The target is VapC from Streptomycetaceae, a ribonuclease of a family known from bacterial toxin–antitoxin systems. Its site spans several helices and nearby loops, with nonpolar patches bordered by charged side chains.

Target sequence: MIYLLDTNVVSEITTRPKPAPAVVAWARSVPSTGLYLSVITIAEIEAGIAATPDLVRRAVFERALESIRVDYSDRIAAVGEQEALAYLALHRKLKSTGTSIDPPDALIAATALANGWTLVSRNVKHLARTGALLLNPWEYEG

Starting minibinder, 75 residues: MKKVSRTIFLLIILHGLEYIASSSSDSPFDPEDDDPSSEEKIEYWMKIIAYVLGITKEELKKLVKKFAKLFKKLN

Folding the sequences together gives this model.
């Protein structure tokens, strides 16, 4: 079983001093080899670091990102042709139903759809219209 | 930037920019006005895409401008 973590889940696991116990318990219940990130998530973390003016906080986030790159070095999903085509199909579907999902989130959801992976997110209600398989680790009963 | 053709990736960019620029909330309420504006969402999306492509934001803007007319013909 492969789980694609959205950016908020990655931040919860890696940068929060006191992460939600349910999220920690869920992450420990899954083999680390089944936990994947999108390249979009990496870009979002980089953008957040660039927007952080406090040098001490920026250094903490930069160290966290380096750990993420090392730990997930072979499990960062690229945007390939199948992901791109899934995104275009998803975009058309969401537009036709009047559903508003920001493009970074839609591209991450399209990555999960194209690969048959479960998208792990706090915001499963918002993402339900994508048709992706969803899991909210904040609701984990472990 | 290897697994996807440049054309398909630029279509993703143009669809995302169109979606952000055209998005009108259907919500009858706006209980808090701390949501990013369309301009801020566009700027954020452009930053993300430039990072993924390994190019500057100026280079990305040139690519988007080149494809803008072709994209309008898709709908």
């Amino acid at each position: 079983m492969i789980y694609l973590l959205d950016t908020n889940v990655v931040s919860e696991i890696t940068t929060r001093p006191k992460p939600a116990p349910a999220v920690v318990a869920w992450a420990r219940s899954v083999p680390s080899t089944g936990l994947y990130l999108s390249v979009i998530t990496i870009a979002e973390i980089e953008a957040g670091i660039a927007a952080t003016p406090d040098l001490v906080r920026r250094a903490v986030f930069e160290r966290a990102l380096e750990s993420i790159r090392v730990d997930y070095s072979d499990r960062i999903a690229a945007v390939g042709e199948q992901e791109a085509l899934a995104y275009l199909a998803l975009h058309r579907k969401l537009k036709s139903t009047g559903t508003s999902i920001d493009p970074p989130d839609a591209l991450i959801a399209a990555t999960a759809l194209a690969n048959g992976w479960t998208l792990v997110s706090r915001n499963v209600k918002h993402l339900a219209r994508t048709g992706a398989l969803l899991l909210n680790p904040w609701e984990y009963e472990g | 930037m290897k697994k996807v053709s440049r054309t398909i990736f630029l279509l993703i960019i143009l669809h995302g920019l169109e979606y952000i620029a055209s998005s009108s909330s259907d919500s009858p309420f706006d209980p808090e006005d701390d949501d990013p504006s369309s301009e801020e969402k566009i700027e954020y999306w452009m930053k993300i895409i430039a990072y993924v492509l390994g190019i500057t934001k100026e280079e990305l803007k040139k690519l988007v401008k080149k494809f803008a007319k072709l994209f309008k013909k898709l709908n």

The binder's first helix lies along the target from Val79 to Pro103. Its second covers target Val39 to Ala47 and reaches Arg69 and Asp102 to Pro104. All structures here are predicted, and each verdict on binding is computed from them rather than measured. Mutations are always in the binder, and each candidate is made from and compared with the reference, the best design so far.

Lys3→Glu + Tyr44→Glu is less likely to bind, by the model. Lys3 has no steady partner, but Tyr44 hydrogen-bonds to target Glu44. The candidate cannot be placed reliably. Repulsion between facing glutamates is a plausible cause, though the mutations are not separated.

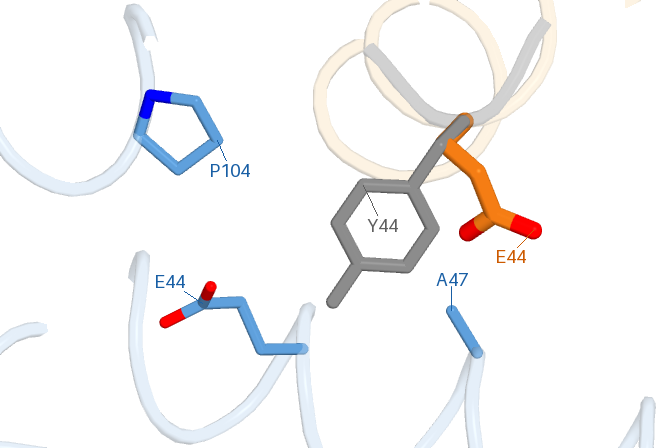
Tyr44→Glu beside target Glu44, Ala47 and Pro104, with the old side chain gray, the new one orange and target residues blue. Each close-up shows one of several predicted models, with close polar atoms joined by dashes; the description keeps to bonds found in a majority of the models.

With His15→Tyr + Val52→Glu, the modelled interaction gets weaker. In the reference, His15 rests against target Leu88 and His91, and Val52 against target Val39. No dependable arrangement emerges for the candidate. The larger ring may crowd its neighbors, or the carboxylate may be costly to bury against nonpolar surface.

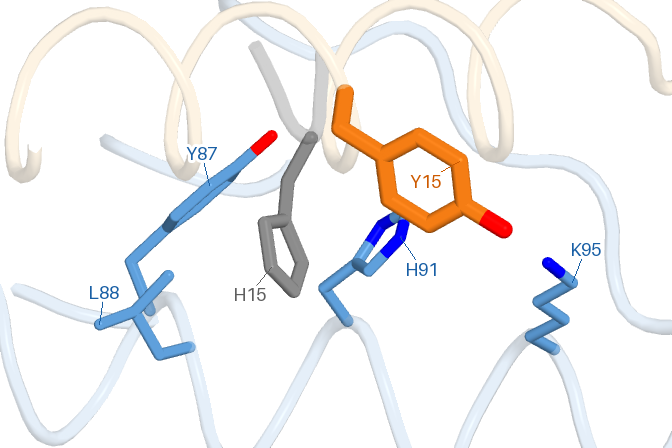
His15→Tyr, laid onto the earlier pose, near target Tyr87, Leu88, His91 and Lys95.

Leu11→Val + Glu18→Asp leaves predicted binding about the same. Both side chains shorten but keep their roles: Val11 still touches target Leu88, and Asp18 still forms a salt bridge with target Lys95. The reference stays.

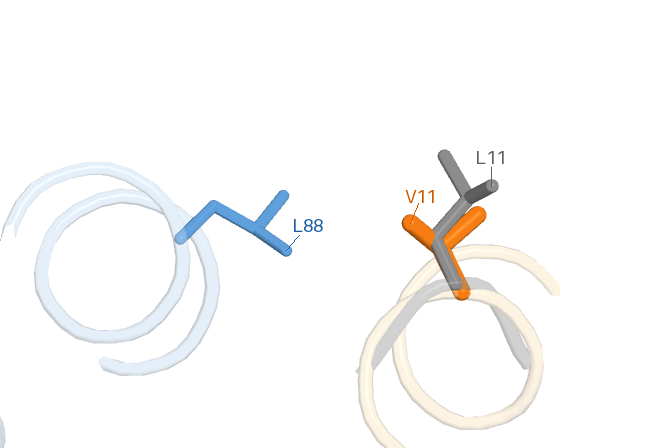
Leu11→Val next to target Leu88.

His15→Ala is predicted to stabilize the complex and becomes the reference. Alanine gives up target Leu88 but keeps His91, while binder Trp45 gains a contact with target Leu107. A small side chain here may let both helices settle more closely onto the site.

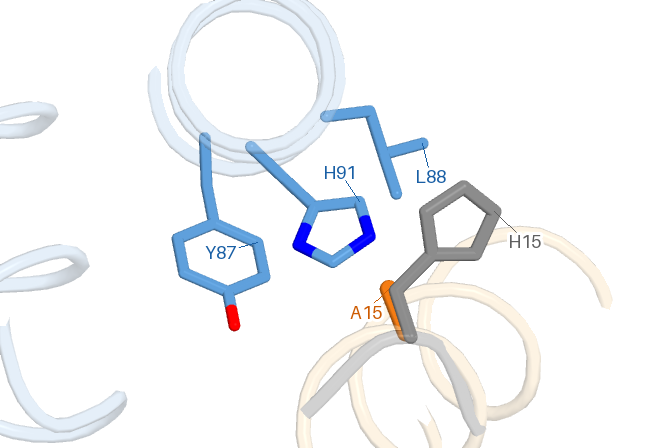
His15→Ala with target Tyr87, Leu88 and His91.

Tyr44→Arg weakens the modelled interaction. The tyrosine hydrogen-bonds to target Glu44 and lies against both that residue and Pro104, whereas the candidate's placement is uncertain. Arginine could in principle pair with the glutamate, so the result suggests that the ring's shape and hydroxyl matter more than complementary charge.

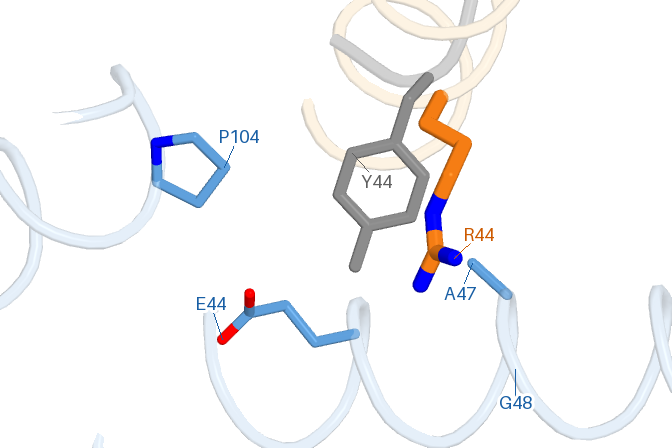
Tyr44→Arg among target Glu44, Ala47, Gly48 and Pro104.

By the model, Lys41→Phe is far less likely to bind. The lysine forms a salt bridge with target Asp102, and the candidate has no trustworthy bound structure. Putting a bulky, uncharged ring beside a carboxylate may explain the loss.

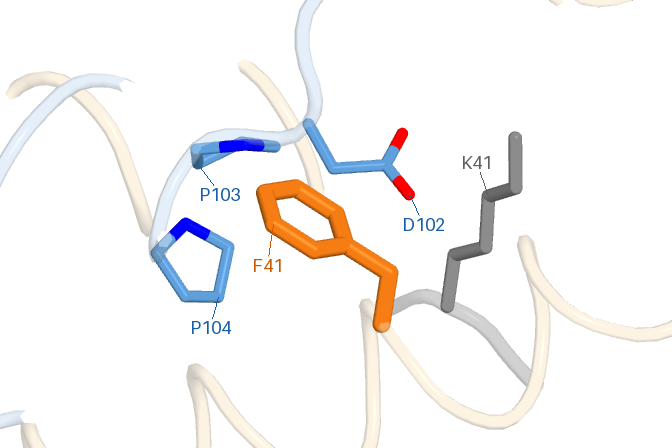
Lys41→Phe, laid onto the earlier pose, near target Asp102, Pro103 and Pro104.

Met1→Ser strengthens the modelled interaction and is carried forward. Methionine has no lasting contact, while serine sits against target Gly80. Binder Lys2 also gains a backbone-to-backbone hydrogen bond with target Glu81, and binder Val4 meets target Ala84. The smaller residue seems to help the N-terminal loop lie along the target.

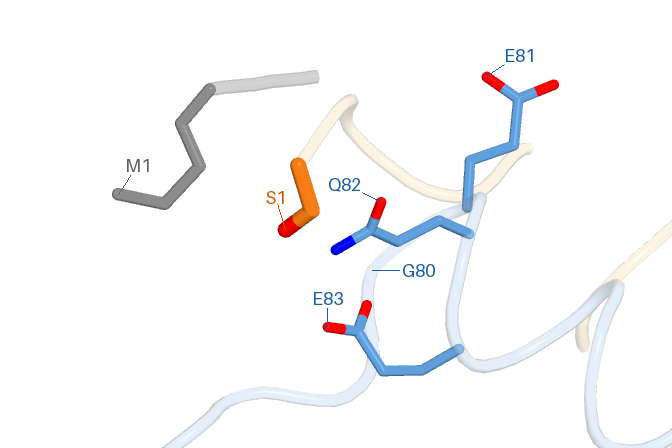
Met1→Ser near target Gly80, Glu81, Gln82 and Glu83, with the old binder laid onto the new pose.

Gly16→Tyr is predicted to destabilize the complex. This first-helix glycine only grazes target Tyr87 and Pro103. Tyrosine presses against Pro103, and binder Tyr19 gains target Lys95, but the Lys2 backbone bond disappears and binder Val4 leaves target Gly80 and Ala84. Added bulk may lever the N-terminal loop away.

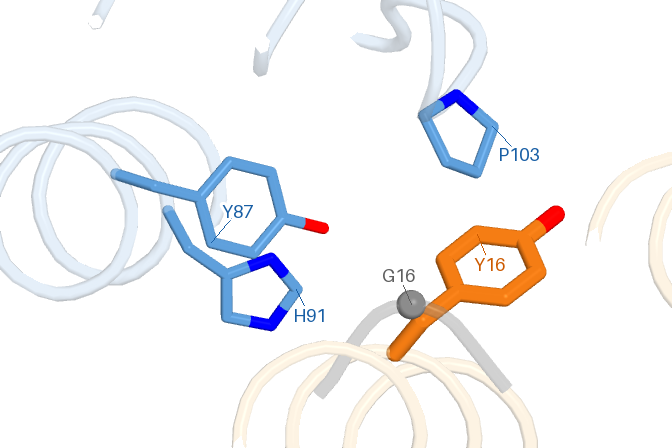
Gly16→Tyr with target Tyr87, His91 and Pro103.

Lys2→Met makes little difference to the modelled interaction and is not kept. The backbone bond to target Glu81 goes, and methionine finds no regular partner, which suggests that this bond alone contributes little.

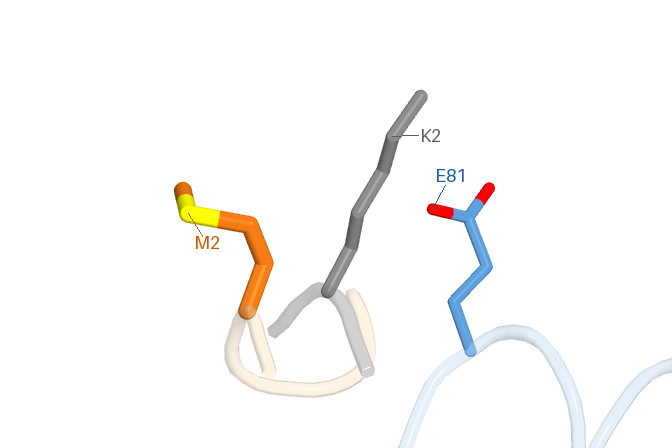
Lys2→Met beside target Glu81.

Val4→Pro + Leu53→Phe is more likely to bind, by the model, and becomes the reference. Proline retains valine's contacts with target Gly80 and Ala84 and adds Glu81. Phe53 reaches target Val79, where leucine had no steady contact. Binder Ile8 picks up target Glu81 and Leu85, and binder Val52 adds target Ile40, while binder Phe9 and Tyr44 lose their packing against target Val79 and Glu44, respectively. A stiffer loop, a longer hydrophobic reach from the second helix, or both could be responsible.

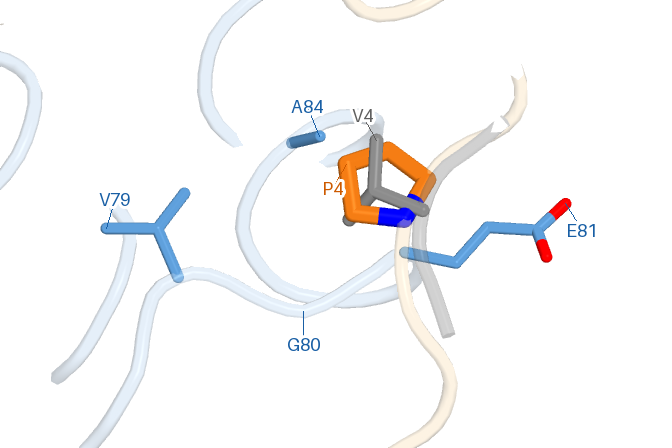
Val4→Pro with target Val79, Gly80, Glu81 and Ala84.

After Pro4→Phe + Glu18→Asp, the modelled interaction is weaker. Phenylalanine touches the same residues as proline, but the Lys2 backbone bond is lost. Asp18 keeps the hydrogen bond to target His91 and the salt bridge to Lys95, with its packing shifted from Lys95 to His91. Since aspartate was tolerated in an earlier pair, losing proline's rigidity is the likelier cause, though unproven.

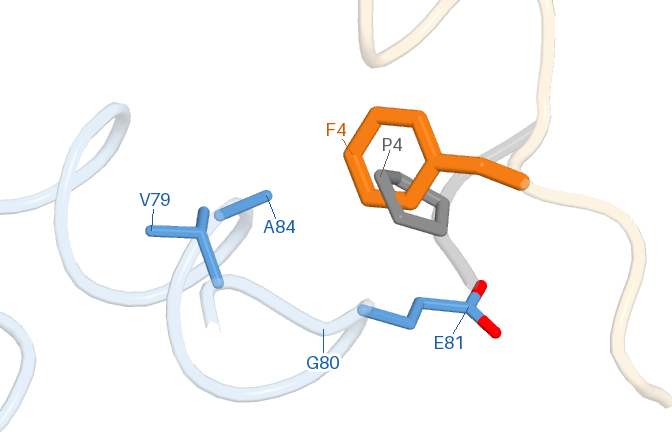
Pro4→Phe with target Val79, Gly80, Glu81 and Ala84.

Ile12→Val + Ser22→Asp is predicted to stabilize the complex, and both are kept. Valine holds isoleucine's contacts with target Ala84 and Tyr87 and adds Leu88. Aspartate turns an unengaged position into a salt bridge with target Lys95, alongside binder Glu18. Either a snugger fit or the added charge pairing may account for the gain.

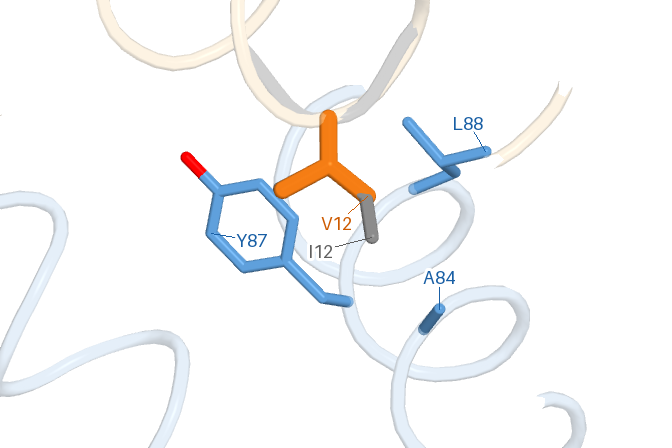
Ile12→Val against target Ala84, Tyr87 and Leu88.

Glu18→Trp + Trp45→Met makes the modelled interaction much weaker. Glu18 supplies polar bonds to target His91 and Lys95, and Trp45 spreads over target Pro103, Pro104 and Leu107. The candidate, which cannot be positioned with confidence, gives up both a charge pair and a broad aromatic face, and either loss could matter.

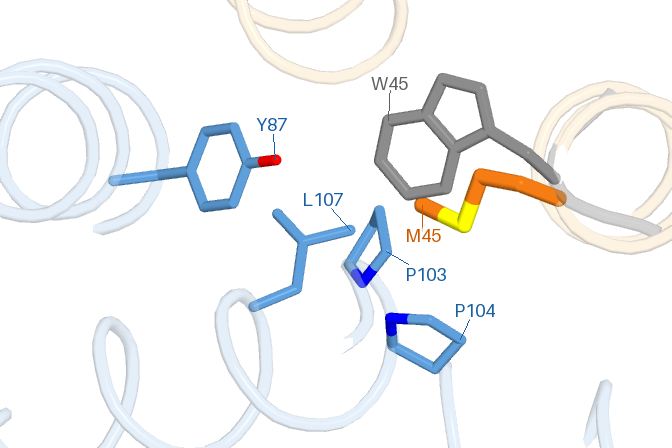
Trp45→Met near target Tyr87, Pro103, Pro104 and Leu107.

With Ile13→Val, the design is more likely to bind, by the model, and takes over as the reference. Neither side chain at this first-helix position steadily touches the target, so the contacts do not explain the gain.

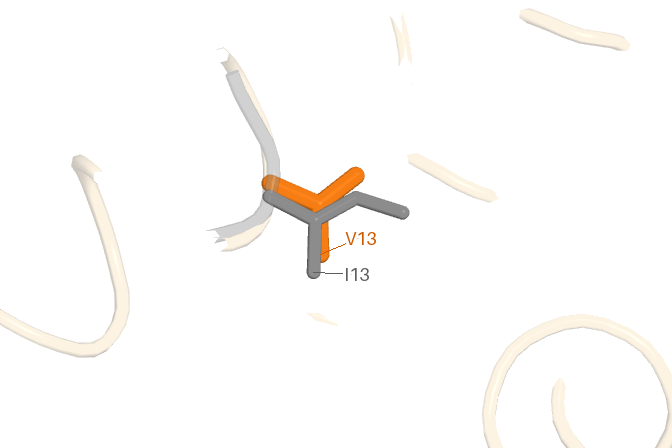
Ile13→Val, with no target residue close enough to be drawn.

Val52→Phe is predicted to destabilize the complex. Valine nestles among target Val39, Ile40 and Val79. The ring loses Ile40, and neighboring binder Phe53 loses Val79. The patch seems too tight for it, and a regained salt bridge between binder Lys41 and target Asp102 does not compensate.

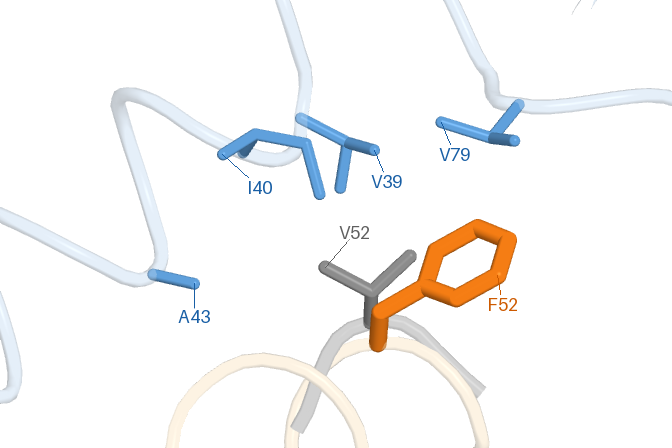
Val52→Phe among target Val39, Ile40, Ala43 and Val79.

Lys2→Arg + Ser23→Ala is about as likely to bind as the reference, by the model, and is set aside. Arginine keeps the backbone bond to target Glu81, and position 23 stays out of the interface with either residue.

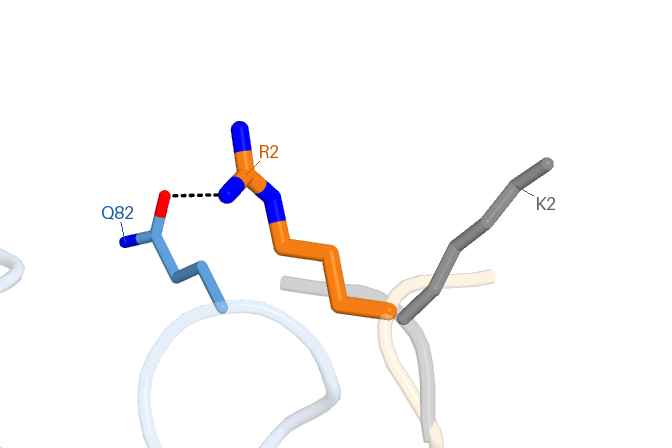
Lys2→Arg near target Gln82.

For Lys2→Arg + Asp26→Arg, predicted stability is essentially unchanged, so the reference stands. The backbone bond again survives, and loop position 26 has no steady partner before or after. Binder Tyr44 regains packing against target Glu44 without evident benefit.

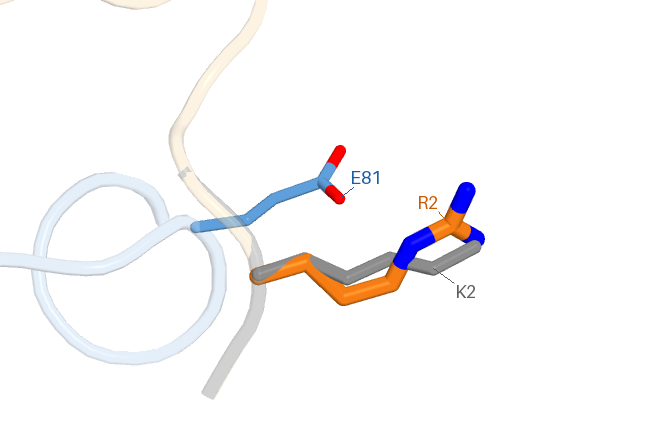
Lys2→Arg beside target Glu81.

Asp26→Arg alone is neutral in the model and is not adopted. Aspartate makes no lasting contact and arginine merely brushes target Gly98, so the reversed charge probably has little to act on.

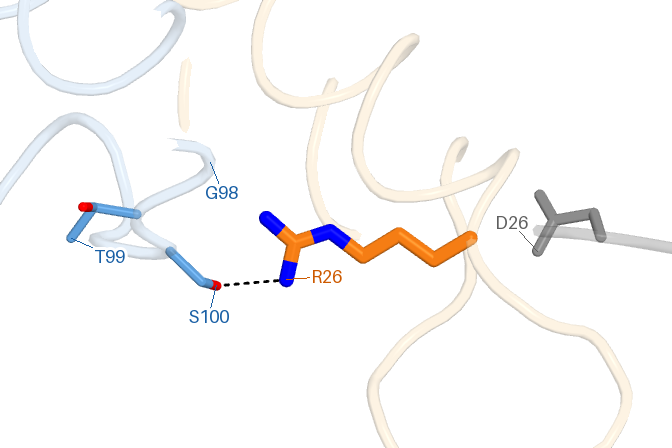
Asp26→Arg near target Gly98, Thr99 and Ser100, with the old binder laid onto the new pose.

Asp22→Glu leaves the modelled interaction much as it was, and aspartate stays. Both acids form the salt bridge with target Lys95, suggesting that charge counts for more than length here.

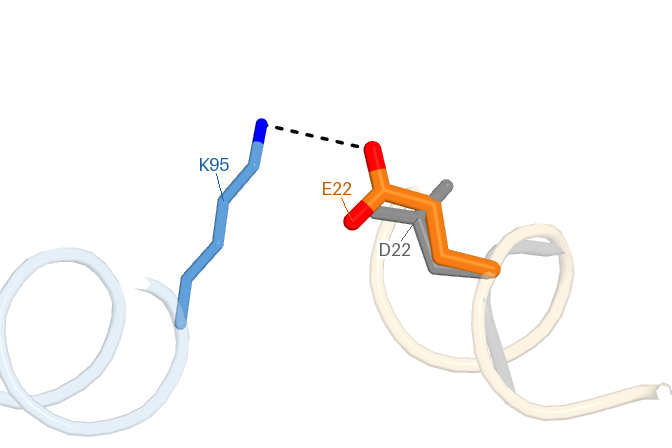
Asp22→Glu next to target Lys95.

The best design overall carries Met1→Ser + Val4→Pro + Ile12→Val + Ile13→Val + His15→Ala + Ser22→Asp + Leu53→Phe. By the model, it is far more likely to bind than the starting design, and its interface is predicted with confidence.

Final sequence: SKKPSRTIFLLVVLAGLEYIADSSSDSPFDPEDDDPSSEEKIEYWMKIIAYVFGITKEELKKLVKKFAKLFKKLN

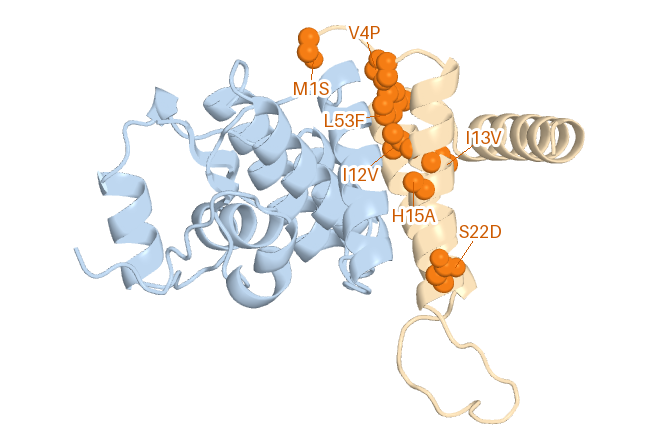
The whole final complex, with the target pale blue, the binder pale orange and the side chains that differ from the start as orange spheres.

The predictions favor a first helix with compact nonpolar residues, Val12 and Ala15, and a bare Gly16 facing the target around Tyr87, while binder Ile8 and Leu11 cover target Leu85 and Leu88. Further along, acids of either length at binder positions 18 and 22 pair with target Lys95, and binder Tyr19 lies over target Ser100 to Pro103. At the binder's N terminus, a small Ser1 and a rigid Pro4 suit the stretch from target Gly80 to Glu83.

On the second helix, the favored design keeps Tyr44 hydrogen-bonded to target Glu44, Tyr51 to target Arg69, and Trp45 over target Pro103 and Pro104. Binder Ile48, Val52 and Phe53 cover the nonpolar surface around target Ile40 and Val79. Binder Lys41 is preferred to phenylalanine, although its salt bridge comes and goes. The predictions argue against large rings at binder positions 16 and 52, and probably 15, and against a charged replacement for Tyr44. Paired mutations also caution against an acid at 52 and against giving up Glu18 and Trp45 together.